The target is Immunity protein 74 from Microbulbifer, or possibly one domain of it: MIKEIARGHIVLQTEHGTVTILGEALLPGYGSPDFIAYENSINEWDEPKGELIGCDLKKKILRQLLSDAKERNIKIEIE

The binder is a nanobody (VHH), which starts as: QVQLVESGGGLVQPGGSLRLSCAASGFTLSSHGMSWVRQAPGEGFEWVSSILRSGRVYDGDSAKGRFTTSRDDAKNTLYLQMSNLQPEDTGVYYCATLINGSNGKPEMSWGQGTQVTVSS

The site combines target strands, carrying A25, I36, Y38 and the acidic E24, E77 and E79, with loops that supply R7 and the stretch from L26 to P33. Numbering is sequential along each chain and follows no antibody scheme.

Structures and outcomes alike are computed: a model's assessment of the interface, not an experiment, decides each verdict. Every trial mutates the best binder so far, called the incumbent, and is compared with it.

Trial 1. Binder S35, in CDR1, rests against target L27. Does S35->L tend to improve or spoil binding?

Prediction: It tends to spoil it badly, and the starting design stays. The model cannot place the variant on the target with confidence, so its contacts are unknown. Leucine may simply need more room than there is beside target L27.

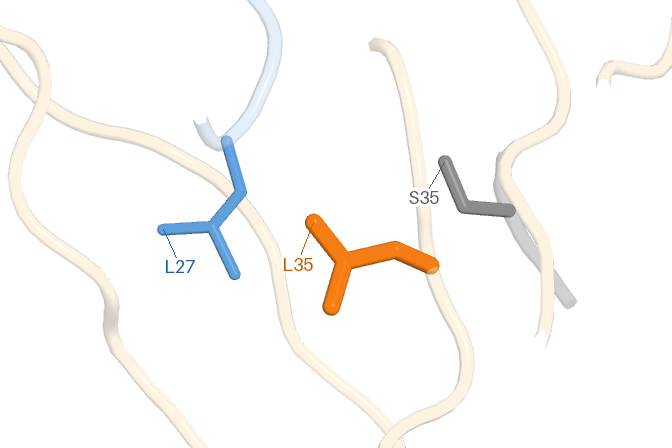
S35->L beside target L27, with the old side chain gray, the new one orange and the target's residues blue. The close-ups each come from a single predicted structure, whose polar contacts are dashed; some don't hold up in repeat predictions, and the text doesn't count them.

Trial 2. In CDR3, binder N100 hydrogen-bonds to target R7, while binder M108 lies against target L27 and Y30. Should N100->I and M108->L go into affinity maturation together?

Prediction: No; the pair seems to undermine binding and is dropped. No reliable bound arrangement emerges. An isoleucine side chain cannot make asparagine's hydrogen bond, a plausible cost, but this trial cannot separate the two mutations.

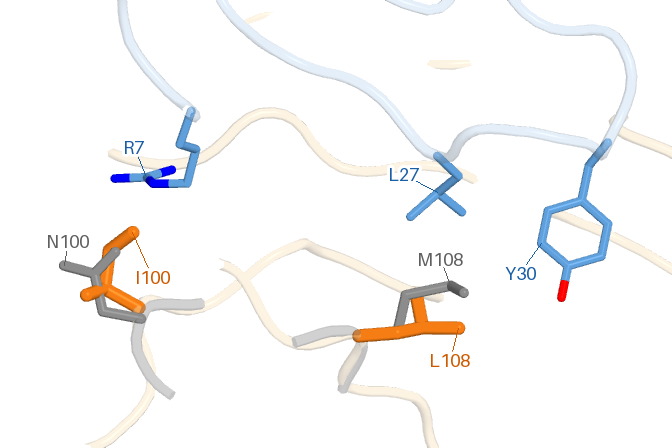
N100->I and M108->L with target R7, L27 and Y30.

Trial 3. Binder M108, touching target L27 and Y30, now changes alone. Does the M108->Q variant bind less well than the incumbent?

Prediction: No, it binds better and becomes the incumbent. Glutamine keeps the contact with target L27 but leaves Y30. Binder W110 now reaches target L27, while binder S35 and L98 lose it. A polar tip on a similarly long chain may suit this spot, though the reshuffled contacts do not clearly explain the gain.

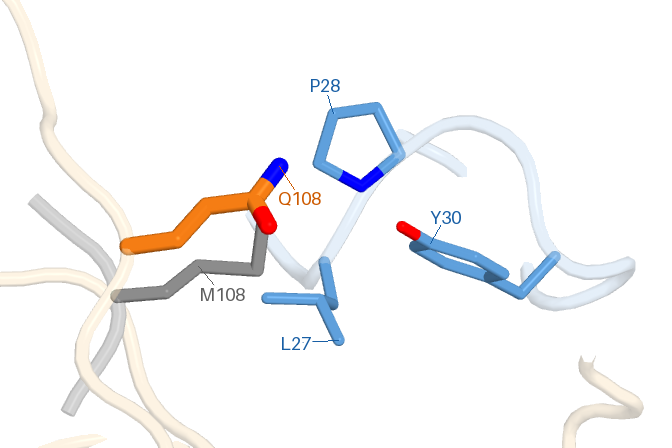
M108->Q with target L27, P28 and Y30.

Trial 4. Binder S50, in CDR2, sits against target L26. Is the S50->L variant worse at binding than the incumbent?

Prediction: Yes, far worse, and serine stays. The model finds no convincing way to dock the variant. Although two leucines are chemically compatible, the extra bulk probably crowds a place where serine fits.

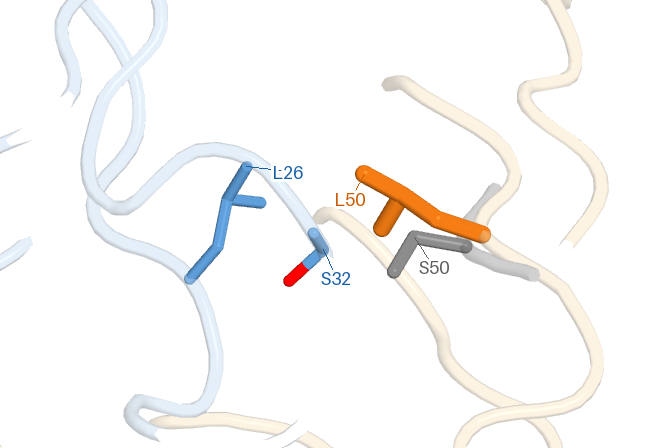
S50->L with target L26 and S32.

Trial 5. In CDR3, binder L98 contacts target R7, A25 and L26, and binder P106 contacts target A6 and R7. Briefly: what do L98->R and P106->G together do to binding?

Prediction: They impair it, and neither is kept. Arginine retains leucine's partners and adds a hydrogen bond to the backbone of target L26, but glycine only grazes target R7. Binder S50 loses target L26, and binder W110 loses target L27. Removing proline's packing and rigidity could be responsible, as could putting a positive charge near target R7.

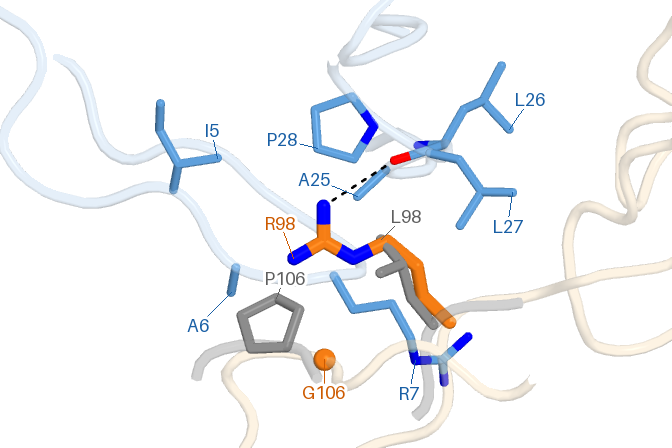
L98->R and P106->G with target I5 to R7 and A25 to P28.

Trial 6. Binder S31, in CDR1, only brushes target R7. Does S31->T strengthen binding?

Prediction: No, binding stays about the same, and the incumbent stands. Binder T31 hydrogen-bonds to target R7 through its backbone. That bond needs no particular side chain, which may be why the added methyl group matters little.

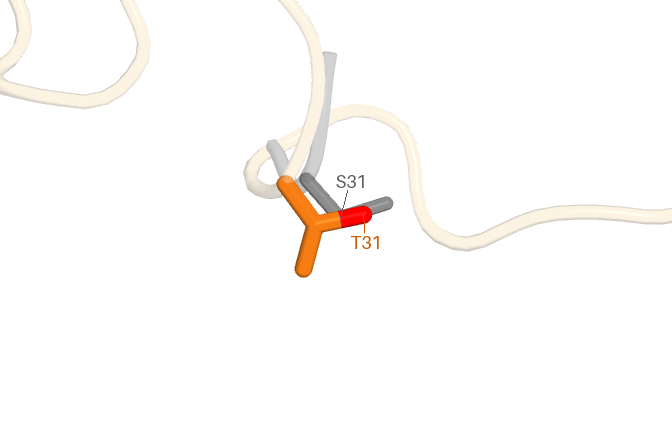
S31->T, with no target residue close enough to be drawn.

Trial 7. Binder L52, in CDR2, nestles against target E24, L26 and I36. Does L52->M tend to improve or spoil binding?

Prediction: It seems to do neither, so leucine stays. Methionine holds target E24 and L26 but loses I36. A flexible, nonpolar chain of similar volume appears to be an adequate substitute.

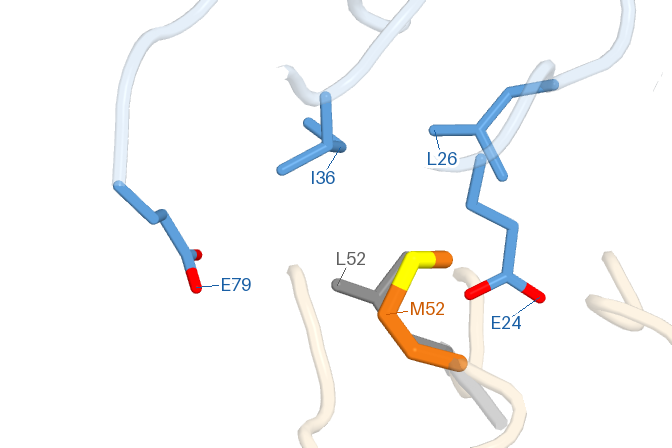
L52->M with target E24, L26, I36 and E79.

Trial 8. Binder N100 still hydrogen-bonds to target R7. Should N100->I go into affinity maturation on its own?

Prediction: No; it seems to undermine binding. Isoleucine makes only glancing contact with target R7, and the hydrogen bond is gone. This suggests that the arginine needs a polar partner here in this design, and it may account for part of the loss in trial 2.

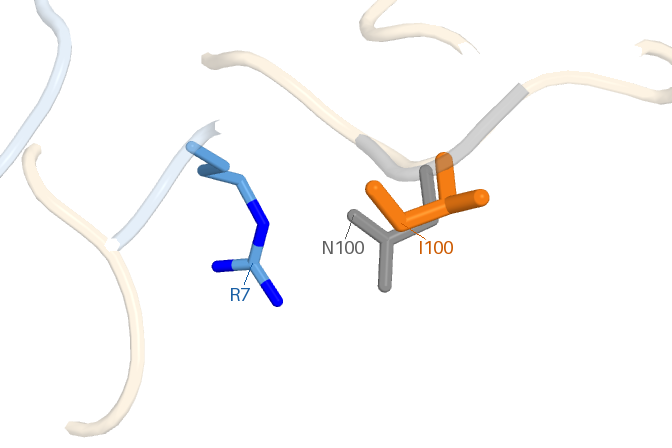
N100->I with target R7.

Trial 9. Binder L52 again starts out against target E24, L26 and I36. Does the L52->D variant bind less well than the incumbent?

Prediction: Yes, far less well, and it is discarded. Its placement is too uncertain to read contacts from. Aspartate probably suffers twice, bringing a charge to the nonpolar target L26 and I36 and repelling the acidic target E24.

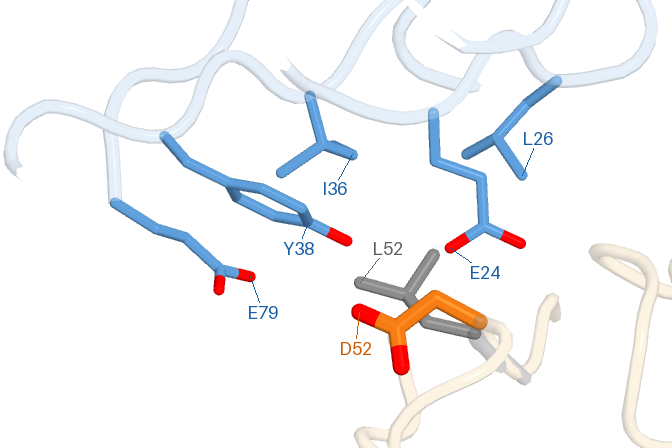
L52->D, laid onto the earlier design's pose, with target E24, L26, I36, Y38 and E79.

Trial 10. Binder S50 offers its short side chain to target L26. Is the S50->R variant worse at binding than the incumbent?

Prediction: Yes, much worse, so the incumbent holds. No trustworthy complex is found. Since nonpolar leucine and charged arginine both fare badly here, size is the likeliest shared problem.

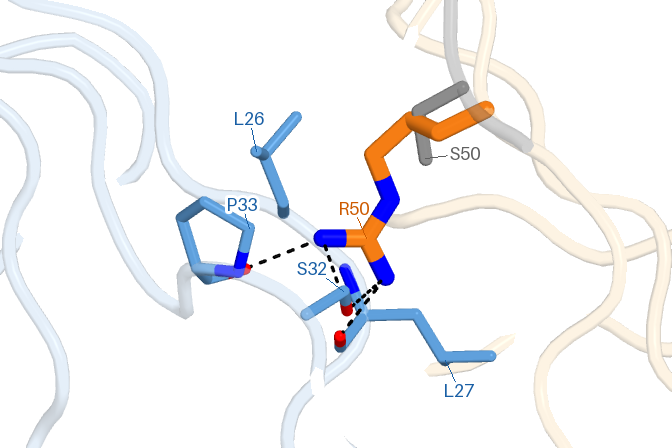
S50->R with target L26, L27, S32 and P33.

Trial 11. Binder L98 lies among target R7, A25 and L26. Briefly: L98->F and binding?

Prediction: It impairs it severely and is not kept. Phenylalanine contacts target L26, L27 and P28, abandoning R7 and A25, and binder N100 loses its hydrogen bond to target R7. The ring seems too large for leucine's place and settles farther along the target loop.

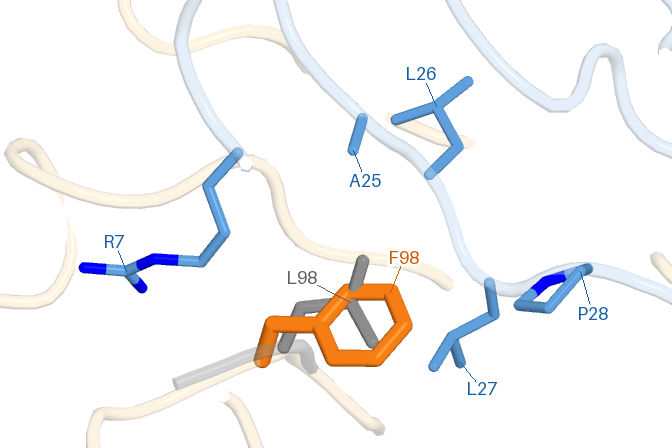
L98->F with target R7 and A25 to P28.

Trial 12. Binder L52 meets target E24, L26 and I36, while binder L98 meets target R7, A25 and L26. Do L52->T and L98->I together strengthen binding?

Prediction: Yes, they strengthen it, and both join Q108 in the new incumbent. Threonine touches only target I36, whereas isoleucine keeps leucine's partners and adds target L27. Hydrogen bonds form from the binder's S31 backbone to target R7 and from binder R53 to target Y38, and binder S35 regains target L27. In the binder's framework, F45 lets go of target Y30, and W47 loses both its backbone hydrogen bond with that residue and its contact with target P33. The two beta-branched side chains may seat the binder's loops better, but neither can be credited alone.

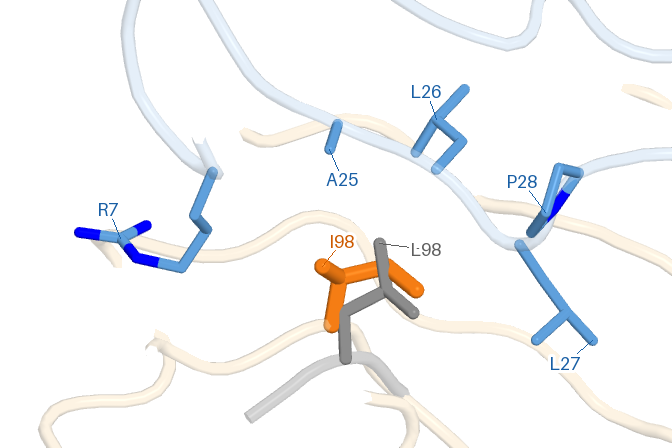
L98->I with target R7 and A25 to P28.

Trial 13. Binder G33, in CDR1, is just within reach of target E24, A25 and L26. Does G33->I tend to improve or spoil binding?

Prediction: It tends to spoil it badly and is rejected. Isoleucine presses on target E24 and L26. Binder F45 and W47 recover their earlier links to target Y30, and binder R53 trades its bond to target Y38 for a salt bridge with target E24. Binder S35 loses target L27, and binder R56 loses its salt bridge with target E77. So large a side chain may wedge the loops out of position.

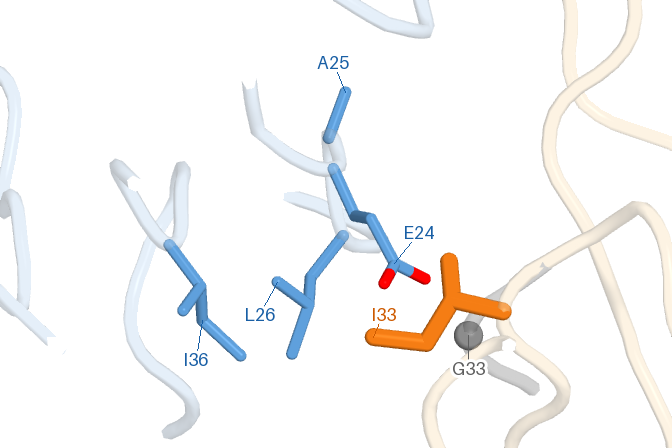
G33->I with target E24, A25, L26 and I36.

Trial 14. Binder Y58, in CDR2, leans on target S32 and P33 and hydrogen-bonds to target E77. Should Y58->H go into affinity maturation?

Prediction: Optional; binding seems unaffected, and tyrosine stays. Histidine touches target P33 and E77 without the hydrogen bond. Binder F45, W47 and R56 gain packing on target Y30, P33 and E79, respectively, while binder R53 and R56 lose their polar links to target Y38 and E77. The smaller ring apparently preserves enough packing for the changes to balance.

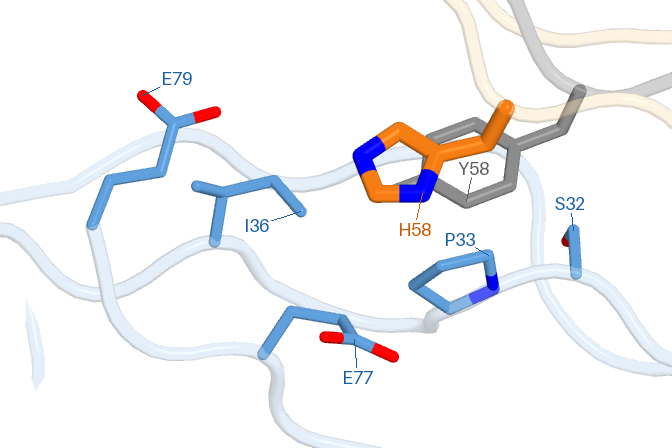
Y58->H with target S32, P33, I36, E77 and E79.

Trial 15. Binder T52 rests on target I36. Does the T52->Y variant bind less well than the incumbent?

Prediction: Yes, far less well, so threonine remains. Tyrosine reaches target L26 and I36 and hydrogen-bonds to target E77, and other binder residues gain contacts with target Y30 and E79. However, binder S35, R53 and Y58 lose contacts with target L27, Y38 and S32, respectively. Leucine, methionine and threonine are all accommodated here, so the ring's bulk probably disturbs the surrounding fit.

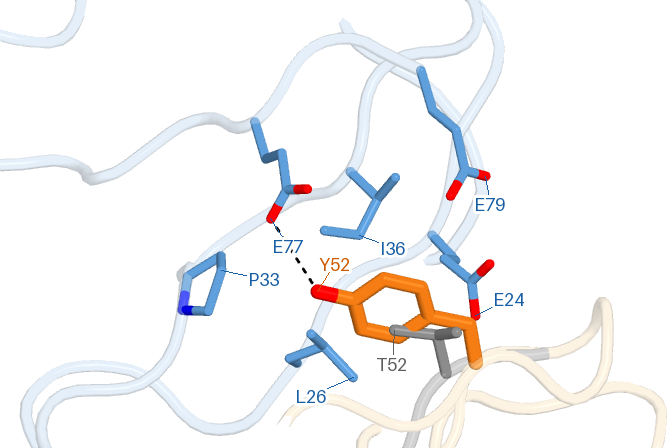
T52->Y with target E24, L26, P33, I36, E77 and E79.

Trial 16. Binder Y58 has its ring against target S32 and P33 and a hydrogen bond to target E77. Is the Y58->N variant worse at binding than the incumbent?

Prediction: Yes, far worse, and it is set aside. Asparagine still bonds to target E77 but gives up the packing, and gains by binder F45, W47 and R56 do not compensate. Read alongside the histidine result, this suggests that a ring against target P33 matters more than the hydrogen bond.

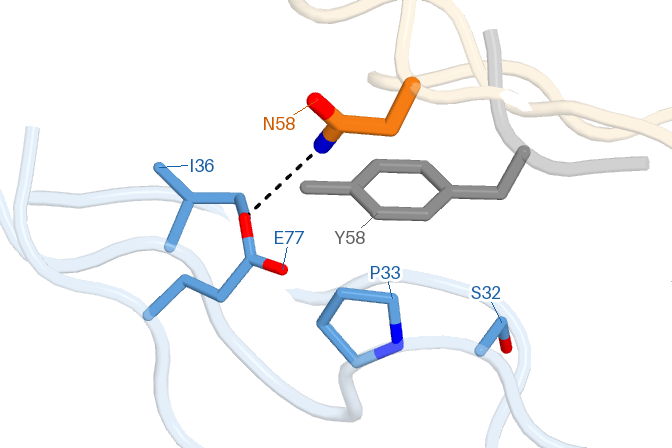
Y58->N with target S32, P33, I36 and E77.

Trial 17. In the incumbent, binder S35 touches target L27. Briefly: S35->Y and binding?

Prediction: It impairs it greatly, and serine is retained. As with leucine at this position, the model settles on no dependable complex. Both results point to a tight space beside target L27.

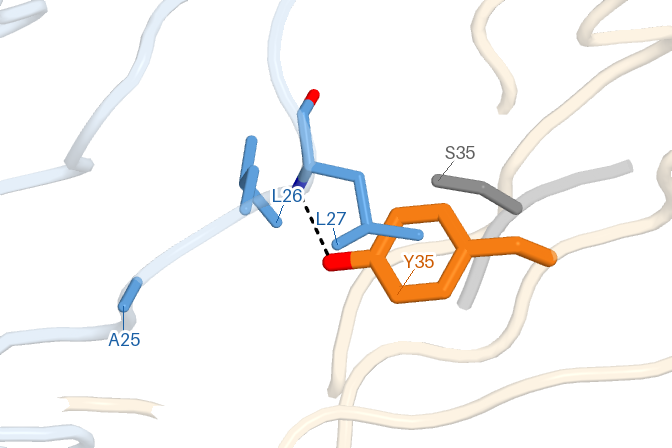
S35->Y with target A25, L26 and L27.

Trial 18. Binder G33, lacking a side chain, only skims target E24, A25 and L26. Does G33->A strengthen binding?

Prediction: Yes, it strengthens binding, and the variant becomes the incumbent. Alanine settles against target L26, as does binder Y58, while binder W47 shifts from target G31 to G29. A methyl group seems to fill a gap too small for isoleucine.

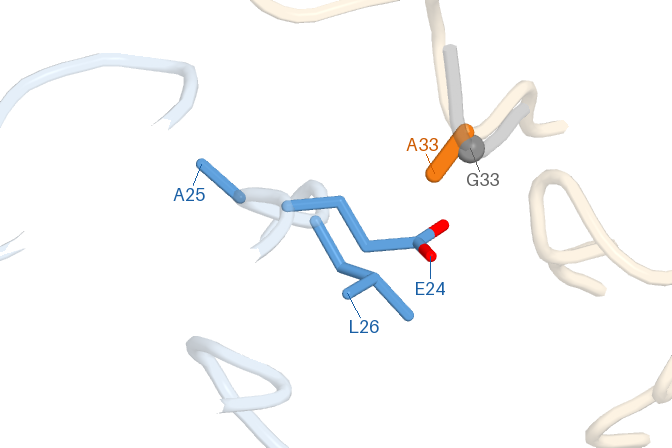
G33->A with target E24, A25 and L26.

Trial 19. Binder R53, in CDR2, lies against target E24, bonds to it through its own backbone, and hydrogen-bonds to target Y38. Does R53->Y tend to improve or spoil binding?

Prediction: It tends to spoil it, so arginine stays. Tyrosine preserves the contacts with target E24 but bonds to target R7 in place of Y38. Among other shifts, binder T52 moves from target I36 to E24. Those changes, or the loss of positive charge beside the acidic target E24, may explain the decline.

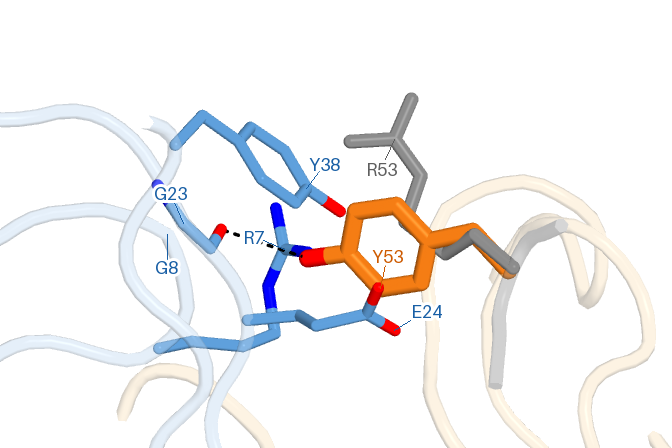
R53->Y with target R7, G8, G23, E24 and Y38.

The best design overall carries G33->A, L52->T, L98->I and M108->Q. It is predicted to bind far better than the start, with a confidently modelled interface. Its sequence is: QVQLVESGGGLVQPGGSLRLSCAASGFTLSSHAMSWVRQAPGEGFEWVSSITRSGRVYDGDSAKGRFTTSRDDAKNTLYLQMSNLQPEDTGVYYCATIINGSNGKPEQSWGQGTQVTVSS

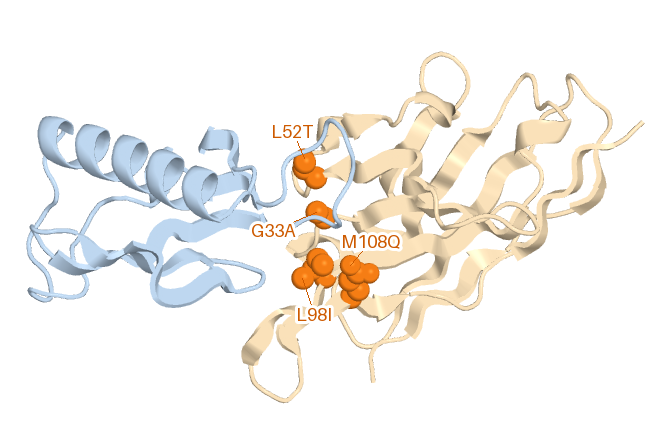
The whole final complex, with the target pale blue, the binder pale orange and the side chains that differ from the start as orange spheres.

The predictions favor a binder that fits closely around target L26 and L27, with small side chains at binder positions 33, 35 and 50: alanine at the first and serine at the other two. They favor a medium aliphatic residue at binder 98, spanning target R7 and A25 to L27, and an uncharged residue of modest size at binder 52, near target I36. Isoleucine and threonine serve best there, though they are tested only as a pair. Binder 58 appears to need a ring against target P33, and glutamine is preferred to methionine at binder 108 for reasons the contacts leave open.

Around this center, the modelled interface pairs binder H32 and the S31 backbone with target R7, binder R53 with target E24 and Y38, and binder R56 with target E77, while binder W47 covers the target loop around Y30. The predictions argue against bulk at binder 33, 35 and 50, aromatic rings at 52 and 98, negative charge at 52, and giving up the ring at 58. Less strongly, they disfavor tyrosine at binder 53 and isoleucine at binder 100.